# Substitutions in a minibinder against a 4'-phosphopantetheinyl transferase

The target was a 4'-phosphopantetheinyl transferase superfamily protein from the Telluria group.

Target sequence: MKSLAVQRWPGPTPTPQDGIFAILIDTSGAPSPPGAASAPAPRGANAFPTPASGTGPQRDDARRQIRLAAREALAVVLRMPVTDITVASAPGTPPHMLLAGVKSRIGISFSHDDGYALAAINLHGPIGADIMRVQDIPDWQAVARDYLGPAIAAALQNTTNRPLAFTQAWTQREAALKCHAQQLSEWQAELTGTTISLILPAQNLAGHIHIGDKTA

Starting binder sequence: MSKEDIAAFKLLLKLFEKWLDDEGEIDINSSLVKRLMELAEKNKGDKEIQKQFKKVIKRLKKR

Folding the sequences together gives this model.
Amino acid sequence: MKSLAVQRWPGPTPTPQDGIFAILIDTSGAPSPPGAASAPAPRGANAFPTPASGTGPQRDDARRQIRLAAREALAVVLRMPVTDITVASAPGTPPHMLLAGVKSRIGISFSHDDGYALAAINLHGPIGADIMRVQDIPDWQAVARDYLGPAIAAALQNTTNRPLAFTQAWTQREAALKCHAQQLSEWQAELTGTTISLILPAQNLAGHIHIGDKTA
Amino acid sequence: MSKEDIAAFKLLLKLFEKWLDDEGEIDINSSLVKRLMELAEKNKGDKEIQKQFKKVIKRLKKR
């Protein structure tokens, strides 16, 4: 797989490619939190372990929206009730899936950038995902040196479209870190696995997923 | 130099907030957090950097 097409959600049932699919939602003008509480919606079945009270309510809404969207999309792919699908988090680990209360090998990763949220799902194991708006990066050299490593920093010096090249390199690195359950830290070495570019249904947005080796 | 520090701080702050939105937590000892602290310390006289850095500290304490 050289690239992965990302679809907007809600939309048609995703068709996994090698067990992988991804969805994108638009969170930029979303007026309110999900308002499905009047139907027989379960209370307290949230994927959020700790609410972020008092800071960035629009961010909290976007995090809630993409987690619900991921549960909905996976529910239709697996043909099971949304109420049996939980996105759970624990300190120091990436988000993970519970199916009917039991931890699943299905990997999930989330990424946010102004007005968009992505969920990427690997039915077969760990996944990392990252999206970022392509924008001017005036202090790119220090960040690239410290976080992307010497080879990428050198390549960025000689590129004709540095905002795009930086965004591609950054999303590759973050996806790899997330796939390996590592914190964001200064570059030390390449991480194992495969990085796959995203084909996103949004202008000026770049992204990648990373999948690990099955036997690593 | 001060304008470069402001640009670096803004980029690192965007990356910090993006990581928290994605993963829900960050290691307080991470190099990104340490670099934000360094730029804030270097620019104590910049009211906007100090205002934004107080928000970083608040988010780190809220686990």

All structures and binding outcomes here were computed predictions, and none was measured in an experiment.

## Variant 1: R63Q

The binder substitution R63Q neither helped nor hurt predicted binding. Position 63 was the binder's last residue, and neither arginine nor glutamine kept a lasting contact with the target there. Elsewhere, binder D22 gained a hydrogen bond to target H112, to no evident benefit. The starting design remained the template, the best design so far and the basis for the next variant.

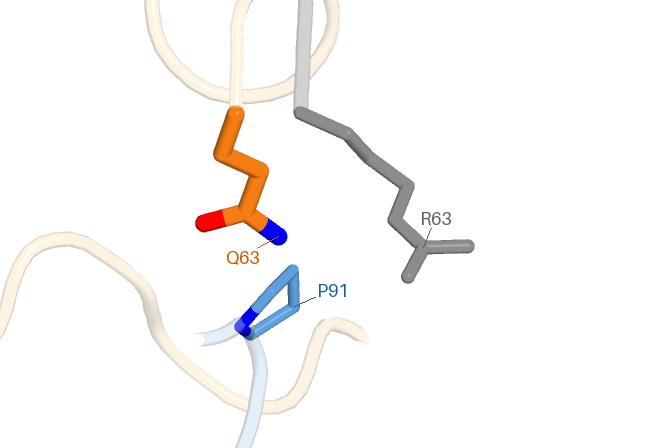
R63Q near target P91, with the old side chain in gray, the new one in orange and the target in blue. Throughout, dashed lines are the polar contacts of just the one model drawn; the text goes by what most predictions agree on, which may be fewer bonds.

## Variant 2: L20S

Predicted binding strength for L20S seemed level with the template. In the binder's first helix, L20 had only grazed target R63, and the smaller, polar serine made no persistent contact. The leucine had probably buried too little surface against the target to be missed. The template was unchanged.

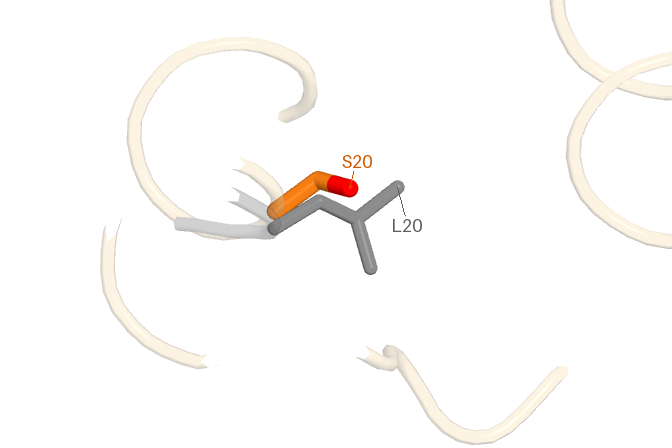
L20S, with no target residue near enough to be drawn.

## Variant 3: D27E and R59L

The D27E/R59L form was predicted to grip the target about as tightly as the template. Binder loop residue 27 still rested against target Q183 but lost its backbone hydrogen bond to it. In the third helix, leucine removed a positive charge that had sat close to the target's own R59. Relieved repulsion may have offset the lost bond, or both may have mattered little. Neither substitution was kept.

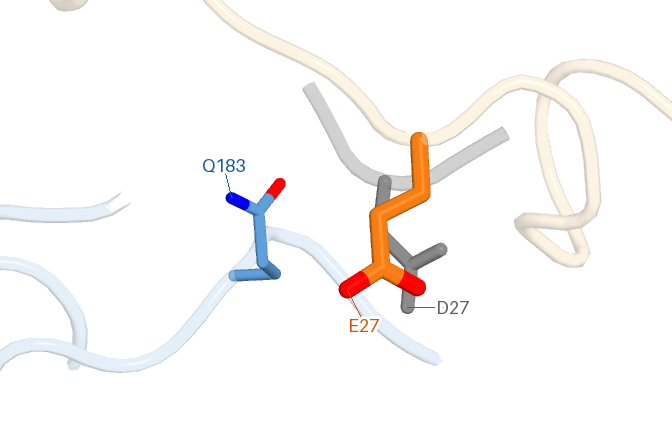
D27E beside target Q183.

## Variant 4: E23F and E25Q

Binding was computed for E23F with E25Q, which made no appreciable difference. In the binder's loop, phenylalanine lay against target K178, as E23 had. Binder E25 had touched target P91 and hydrogen-bonded to the backbone of G92, whereas glutamine simply leaned on G92. Neither negative charge appeared essential in this pose, and the template stayed as it was.

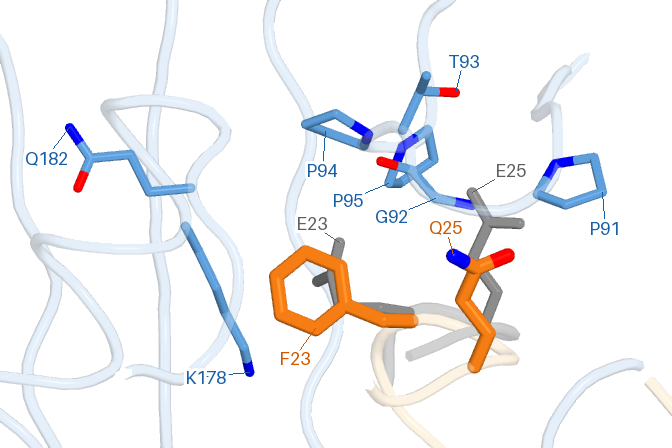
E23F and E25Q among target P91, G92, K178 and their neighbors.

## Variant 5: A7K

Predicted binding strength for A7K was far higher than for the template. The alanine, in the binder's first helix, had touched target P138. Lysine lay against target D139 instead, a plausible partner for a positive side chain, although no salt bridge appeared.

The whole binder also shifted. Its L12 met target Y147, and its E23 formed salt bridges with target R63 and R67, while its K14 gave up a salt bridge to target D113. The benefit may therefore have come largely from reseating the binder, a reminder to look beyond the substituted residue. This variant became the template.

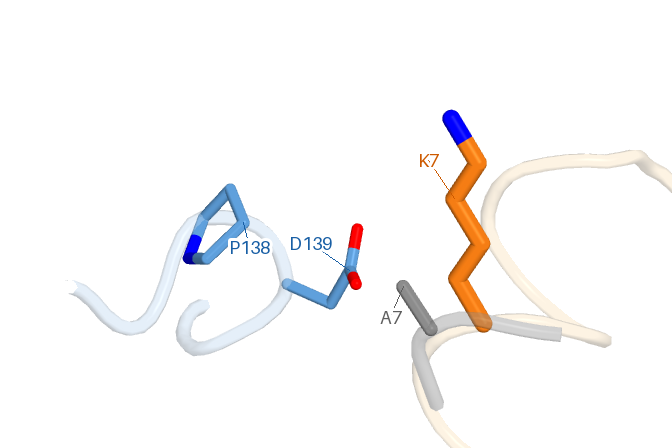
A7K beside target P138 and D139.

## Variant 6: A8I and E25P

The A8I/E25P form was modelled as gripping the target more tightly. Binder A8 had only skimmed the surface, but the larger isoleucine settled against target A142, and nearby binder L12 gained contact with target V143. In the binder's loop, proline kept the glutamate's contacts with target P94, A181 and Q182, though not Q183.

Better hydrophobic packing and a stiffer loop were both reasonable explanations, but neither substitution was tried alone. Both were carried into the new template.

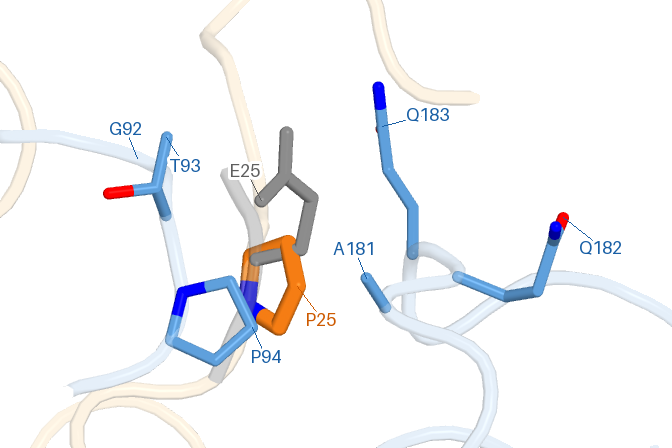
E25P with target residues including P94, A181, Q182 and Q183.

## Variant 7: L11F and K14Y

Together, L11F and K14Y badly hurt predicted binding. In the binder's first helix, L11 had nestled against hydrophobic target residues I137 and V143. Phenylalanine kept I137 and reached M132, Q135, P138 and F166, but left V143. Binder Y14 hydrogen-bonded to target Q135, as lysine had, and added a bond to D113.

Meanwhile, binder K7, I8 and L12 lost contact with target D139, A142 and V143, respectively. The bulky rings may have won their own contacts by displacing the rest of the helix. The pair was discarded.

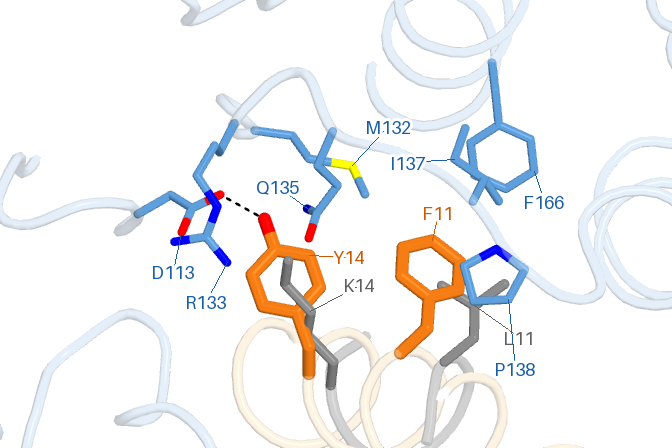
L11F and K14Y with target D113, M132, R133, Q135, I137, P138 and F166.

## Variant 8: K10N and L12Y

Computed binding for K10N with L12Y seemed weaker than for the template. In the binder's first helix, K10 had lain against target F48 and P49, and the shorter asparagine reached only P49. Binder Y12 retained the leucine's partners, target V143 and Y147, but binder K7 and I8 came away from target D139 and A142. This pair alone could not show which substitution was responsible, and it was not adopted.

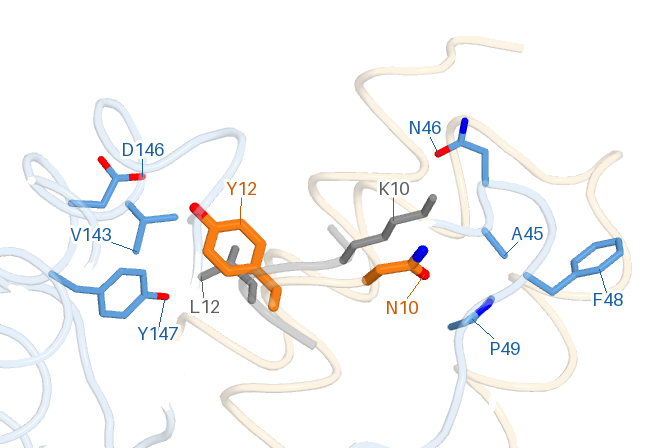
K10N and L12Y with target residues including F48, P49, V143 and Y147.

## Variant 9: L12Y

With L12Y alone, the binder was expected to grip less tightly. Tyrosine touched target V143 but no longer Y147, and binder I8 again lost target A142. L12Y was thus sufficient to do harm, and could account for the previous result. A long, rigid ring with a hydroxyl group probably fitted this hydrophobic patch less well than leucine. The template kept L12.

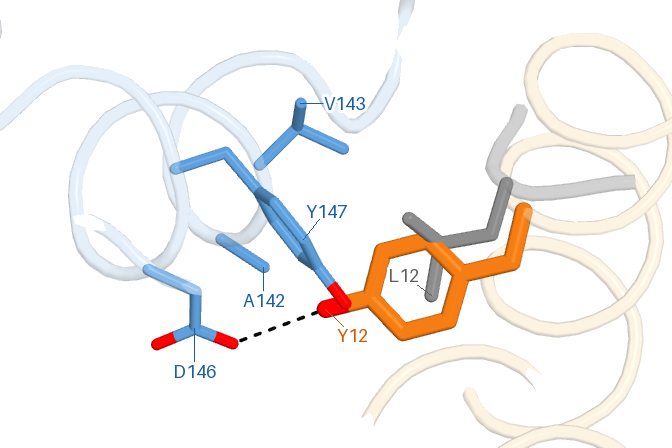
L12Y beside target A142, V143, D146 and Y147.

## Variant 10: K18D and I26P

Binding was modelled for K18D with I26P, which hurt it severely. The binder could not be placed reliably on the target, so only the old contacts offered clues. From the binder's first helix, K18 had formed salt bridges with target D130 and E174 and hydrogen bonds to S111 and the backbone of I131. Aspartate would bring a negative charge toward that acidic site.

Binder I26 had made only glancing contacts, though proline could also have distorted its loop. Charge reversal was the likelier cause, but it was not isolated. Both substitutions were dropped.

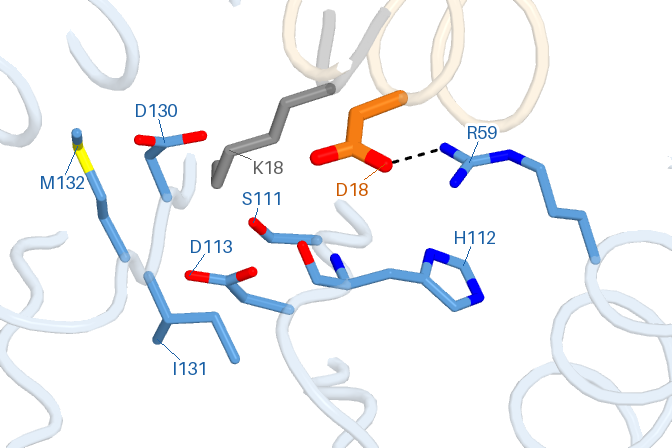
K18D with target residues including S111, D113, D130 and I131.

## Variant 11: K18N and K55I

Predicted binding strength for K18N with K55I was lower than for the template. The short, neutral asparagine lost the lysine's salt bridges and hydrogen bonds, merely brushing target R59, H112 and D113. Binder D22 also lost its hydrogen bond to target S111.

In the binder's third helix, K55 had scarcely reached target P51 and isoleucine held no contact, so position 18 was the stronger suspect. The milder loss than in variant 10 was consistent with removing a useful charge rather than reversing it. The template was retained.

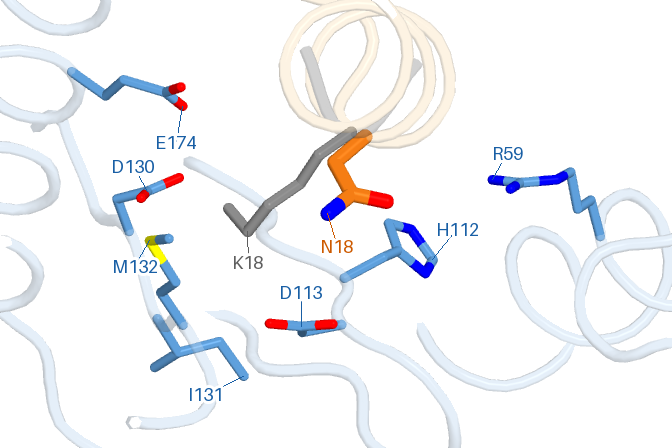
K18N with target residues including H112, D113, D130 and E174.

## Variant 12: K10N and E17Q

The K10N/E17Q form was predicted to hold the target more tightly. Binder K10 had rested on target F48 and P49, and binder E17 had grazed target P51. Both first-helix charges became neutral amides, and neither new side chain kept a stable contact, so the contacts did not explain the gain.

The pair entered the template. K10N had also been part of variant 8, which showed why a substitution should not be dismissed on the result of one combination.

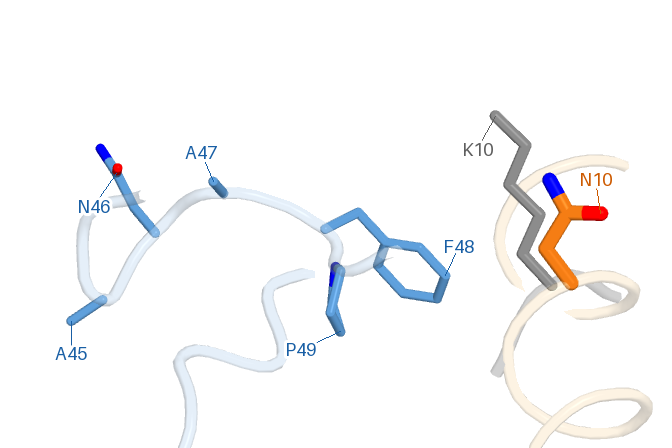
K10N beside target residues A45 through P49.

## Variant 13: L11F and S30D

Combining L11F with S30D greatly weakened predicted binding. Binder F11 again traded target V143 for P138 and F166, and the neighboring binder L12 lost both target V143 and Y147. Binder loop position 30 made only faint contacts as either serine or aspartate. The resemblance to variant 7 pointed toward the phenylalanine, and neither substitution was carried forward.

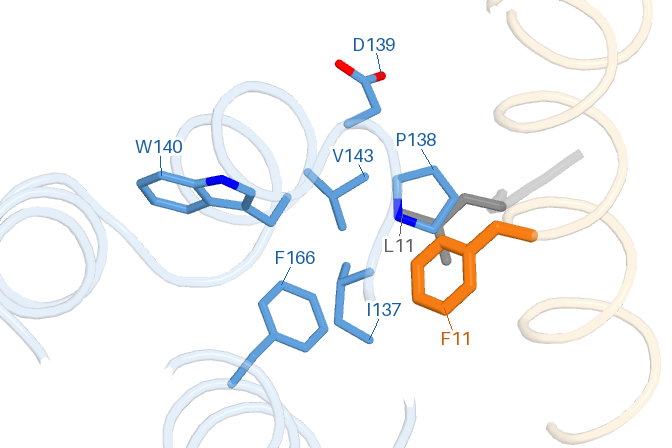
L11F with target I137, P138, D139, W140, V143 and F166.

## Variant 14: L11F and L12Y

Modelled binding strength for L11F with L12Y fell far below that of the template. Binder F11 touched target I137 and P138 but left V143, while binder Y12 kept target V143 but left Y147. Farther away, binder E23 lost its salt bridge to target R63. Enlarging both leucines apparently disturbed the fit well beyond their own patch. The template stood.

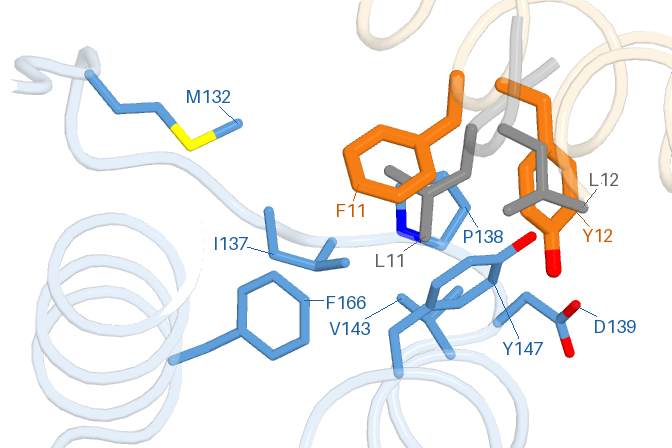
L11F and L12Y with target residues including I137, P138, V143 and Y147.

## Variant 15: L11F and E23D

The L11F/E23D form had a much looser predicted grip. In the binder's loop, aspartate preserved the salt bridges to target R63 and R67 and added a hydrogen bond between its backbone and that of target G92. Binder F11, however, again left target V143, and binder L12 lost target V143 and Y147.

L11F was never tried alone, but every variant containing it fared far worse, whatever accompanied it. It probably masked any effect of E23D. Neither was kept.

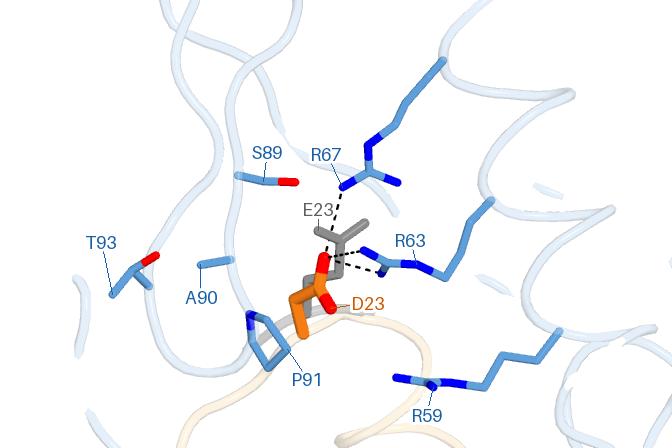
E23D with target residues including R59, R63, R67 and P91.

## Variant 16: E4Y and K14Y

Binding was computed for E4Y with K14Y, which weakened it. Near the start of the binder's first helix, position 4 only brushed target D139, before and after. Binder K14 had only light contacts in this template, whereas tyrosine pressed against target P49 and M132 and hydrogen-bonded to D113 and Q135.

Binder D27 lost its hydrogen bond to target Q183, but the contacts gave no clear reason for the decline. The template was left unchanged.

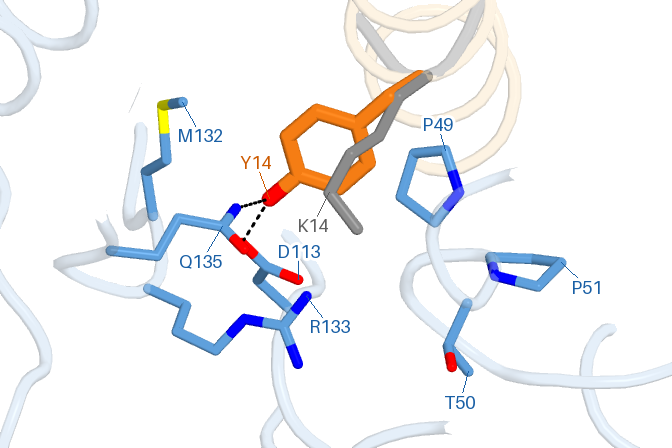
K14Y with target residues including P49, D113, M132 and Q135.

## Variant 17: D21A and R59K

Predicted binding strength for D21A with R59K was far lower than for the template. In the binder's first helix, D21 had sat against target H112, which alanine hardly reached. Binder R59 had lain against target R59 despite their like charges, and lysine lost that contact. Binder D27 also lost its hydrogen bond to target Q183.

Because position 59 had tolerated leucine in variant 3, removing an acidic side chain near target H112 and R59 seemed the likelier cause. That comparison involved an earlier pose, however, so it was only suggestive. The pair was not adopted.

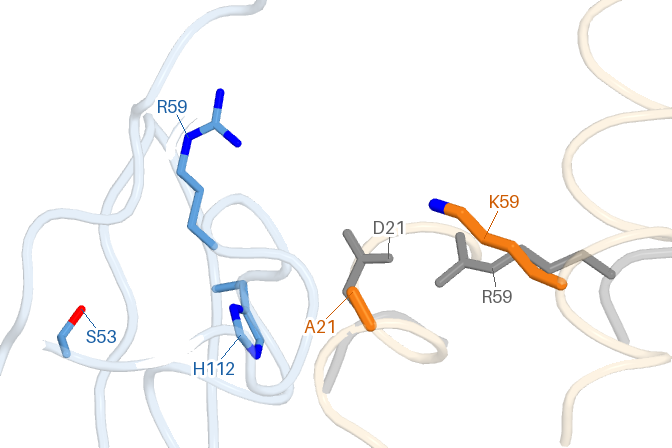
Binder substitutions D21A and R59K with target S53, R59 and H112.

## The final design

The best design was variant 12, which carried A7K, A8I, K10N, E17Q and E25P. Its predicted binding was far better than that of the starting design, and its interface was modelled with confidence.

Final binder sequence: MSKEDIKIFNLLLKLFQKWLDDEGPIDINSSLVKRLMELAEKNKGDKEIQKQFKKVIKRLKKR

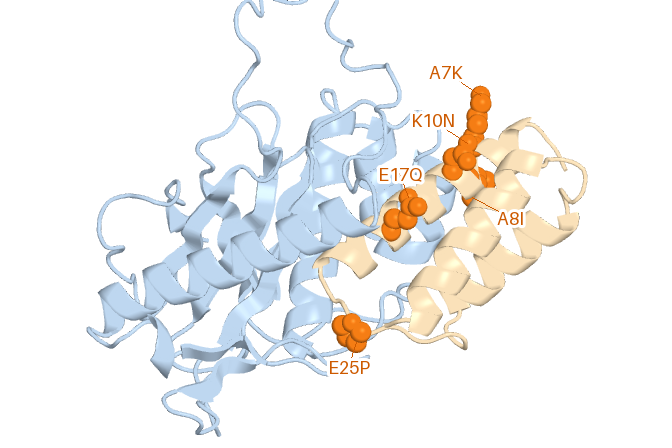
The final complex, with the target in pale blue, the binder in pale orange and the side chains that differ from the start as orange spheres.

## What this target wants from a binder

The predictions favored a first helix with lysine at position 7, beside target D139, the only substitution shown to help on its own. They also favored leucines at binder positions 11 and 12, against target I137, V143 and Y147. Binder I8 and P25 helped as a pair, as did N10 and Q17.

At the polar center, the predictions favored lysine at binder position 18, reaching target D130 and E174, and probably aspartate at 21, beside target H112. Binder E23 paired with target R63 and R67, suggesting that an acidic side chain suited that spot.

Other binder residues contributed contacts but were never varied. Hydrophobic L15 met target W170, while binder W19 and L32 shared target L184. Binder D22 bonded to target S111 and K178, and binder R35 paired with target D146.

The predictions argued against tyrosine at binder position 12 and, from combined substitutions, against phenylalanine at 11, loss of the positive charge at 18, alanine at 21 and possibly tyrosine at 14. Larger rings often gained contacts while predicted binding fell, so a substitution was best judged by how the whole binder sat afterward.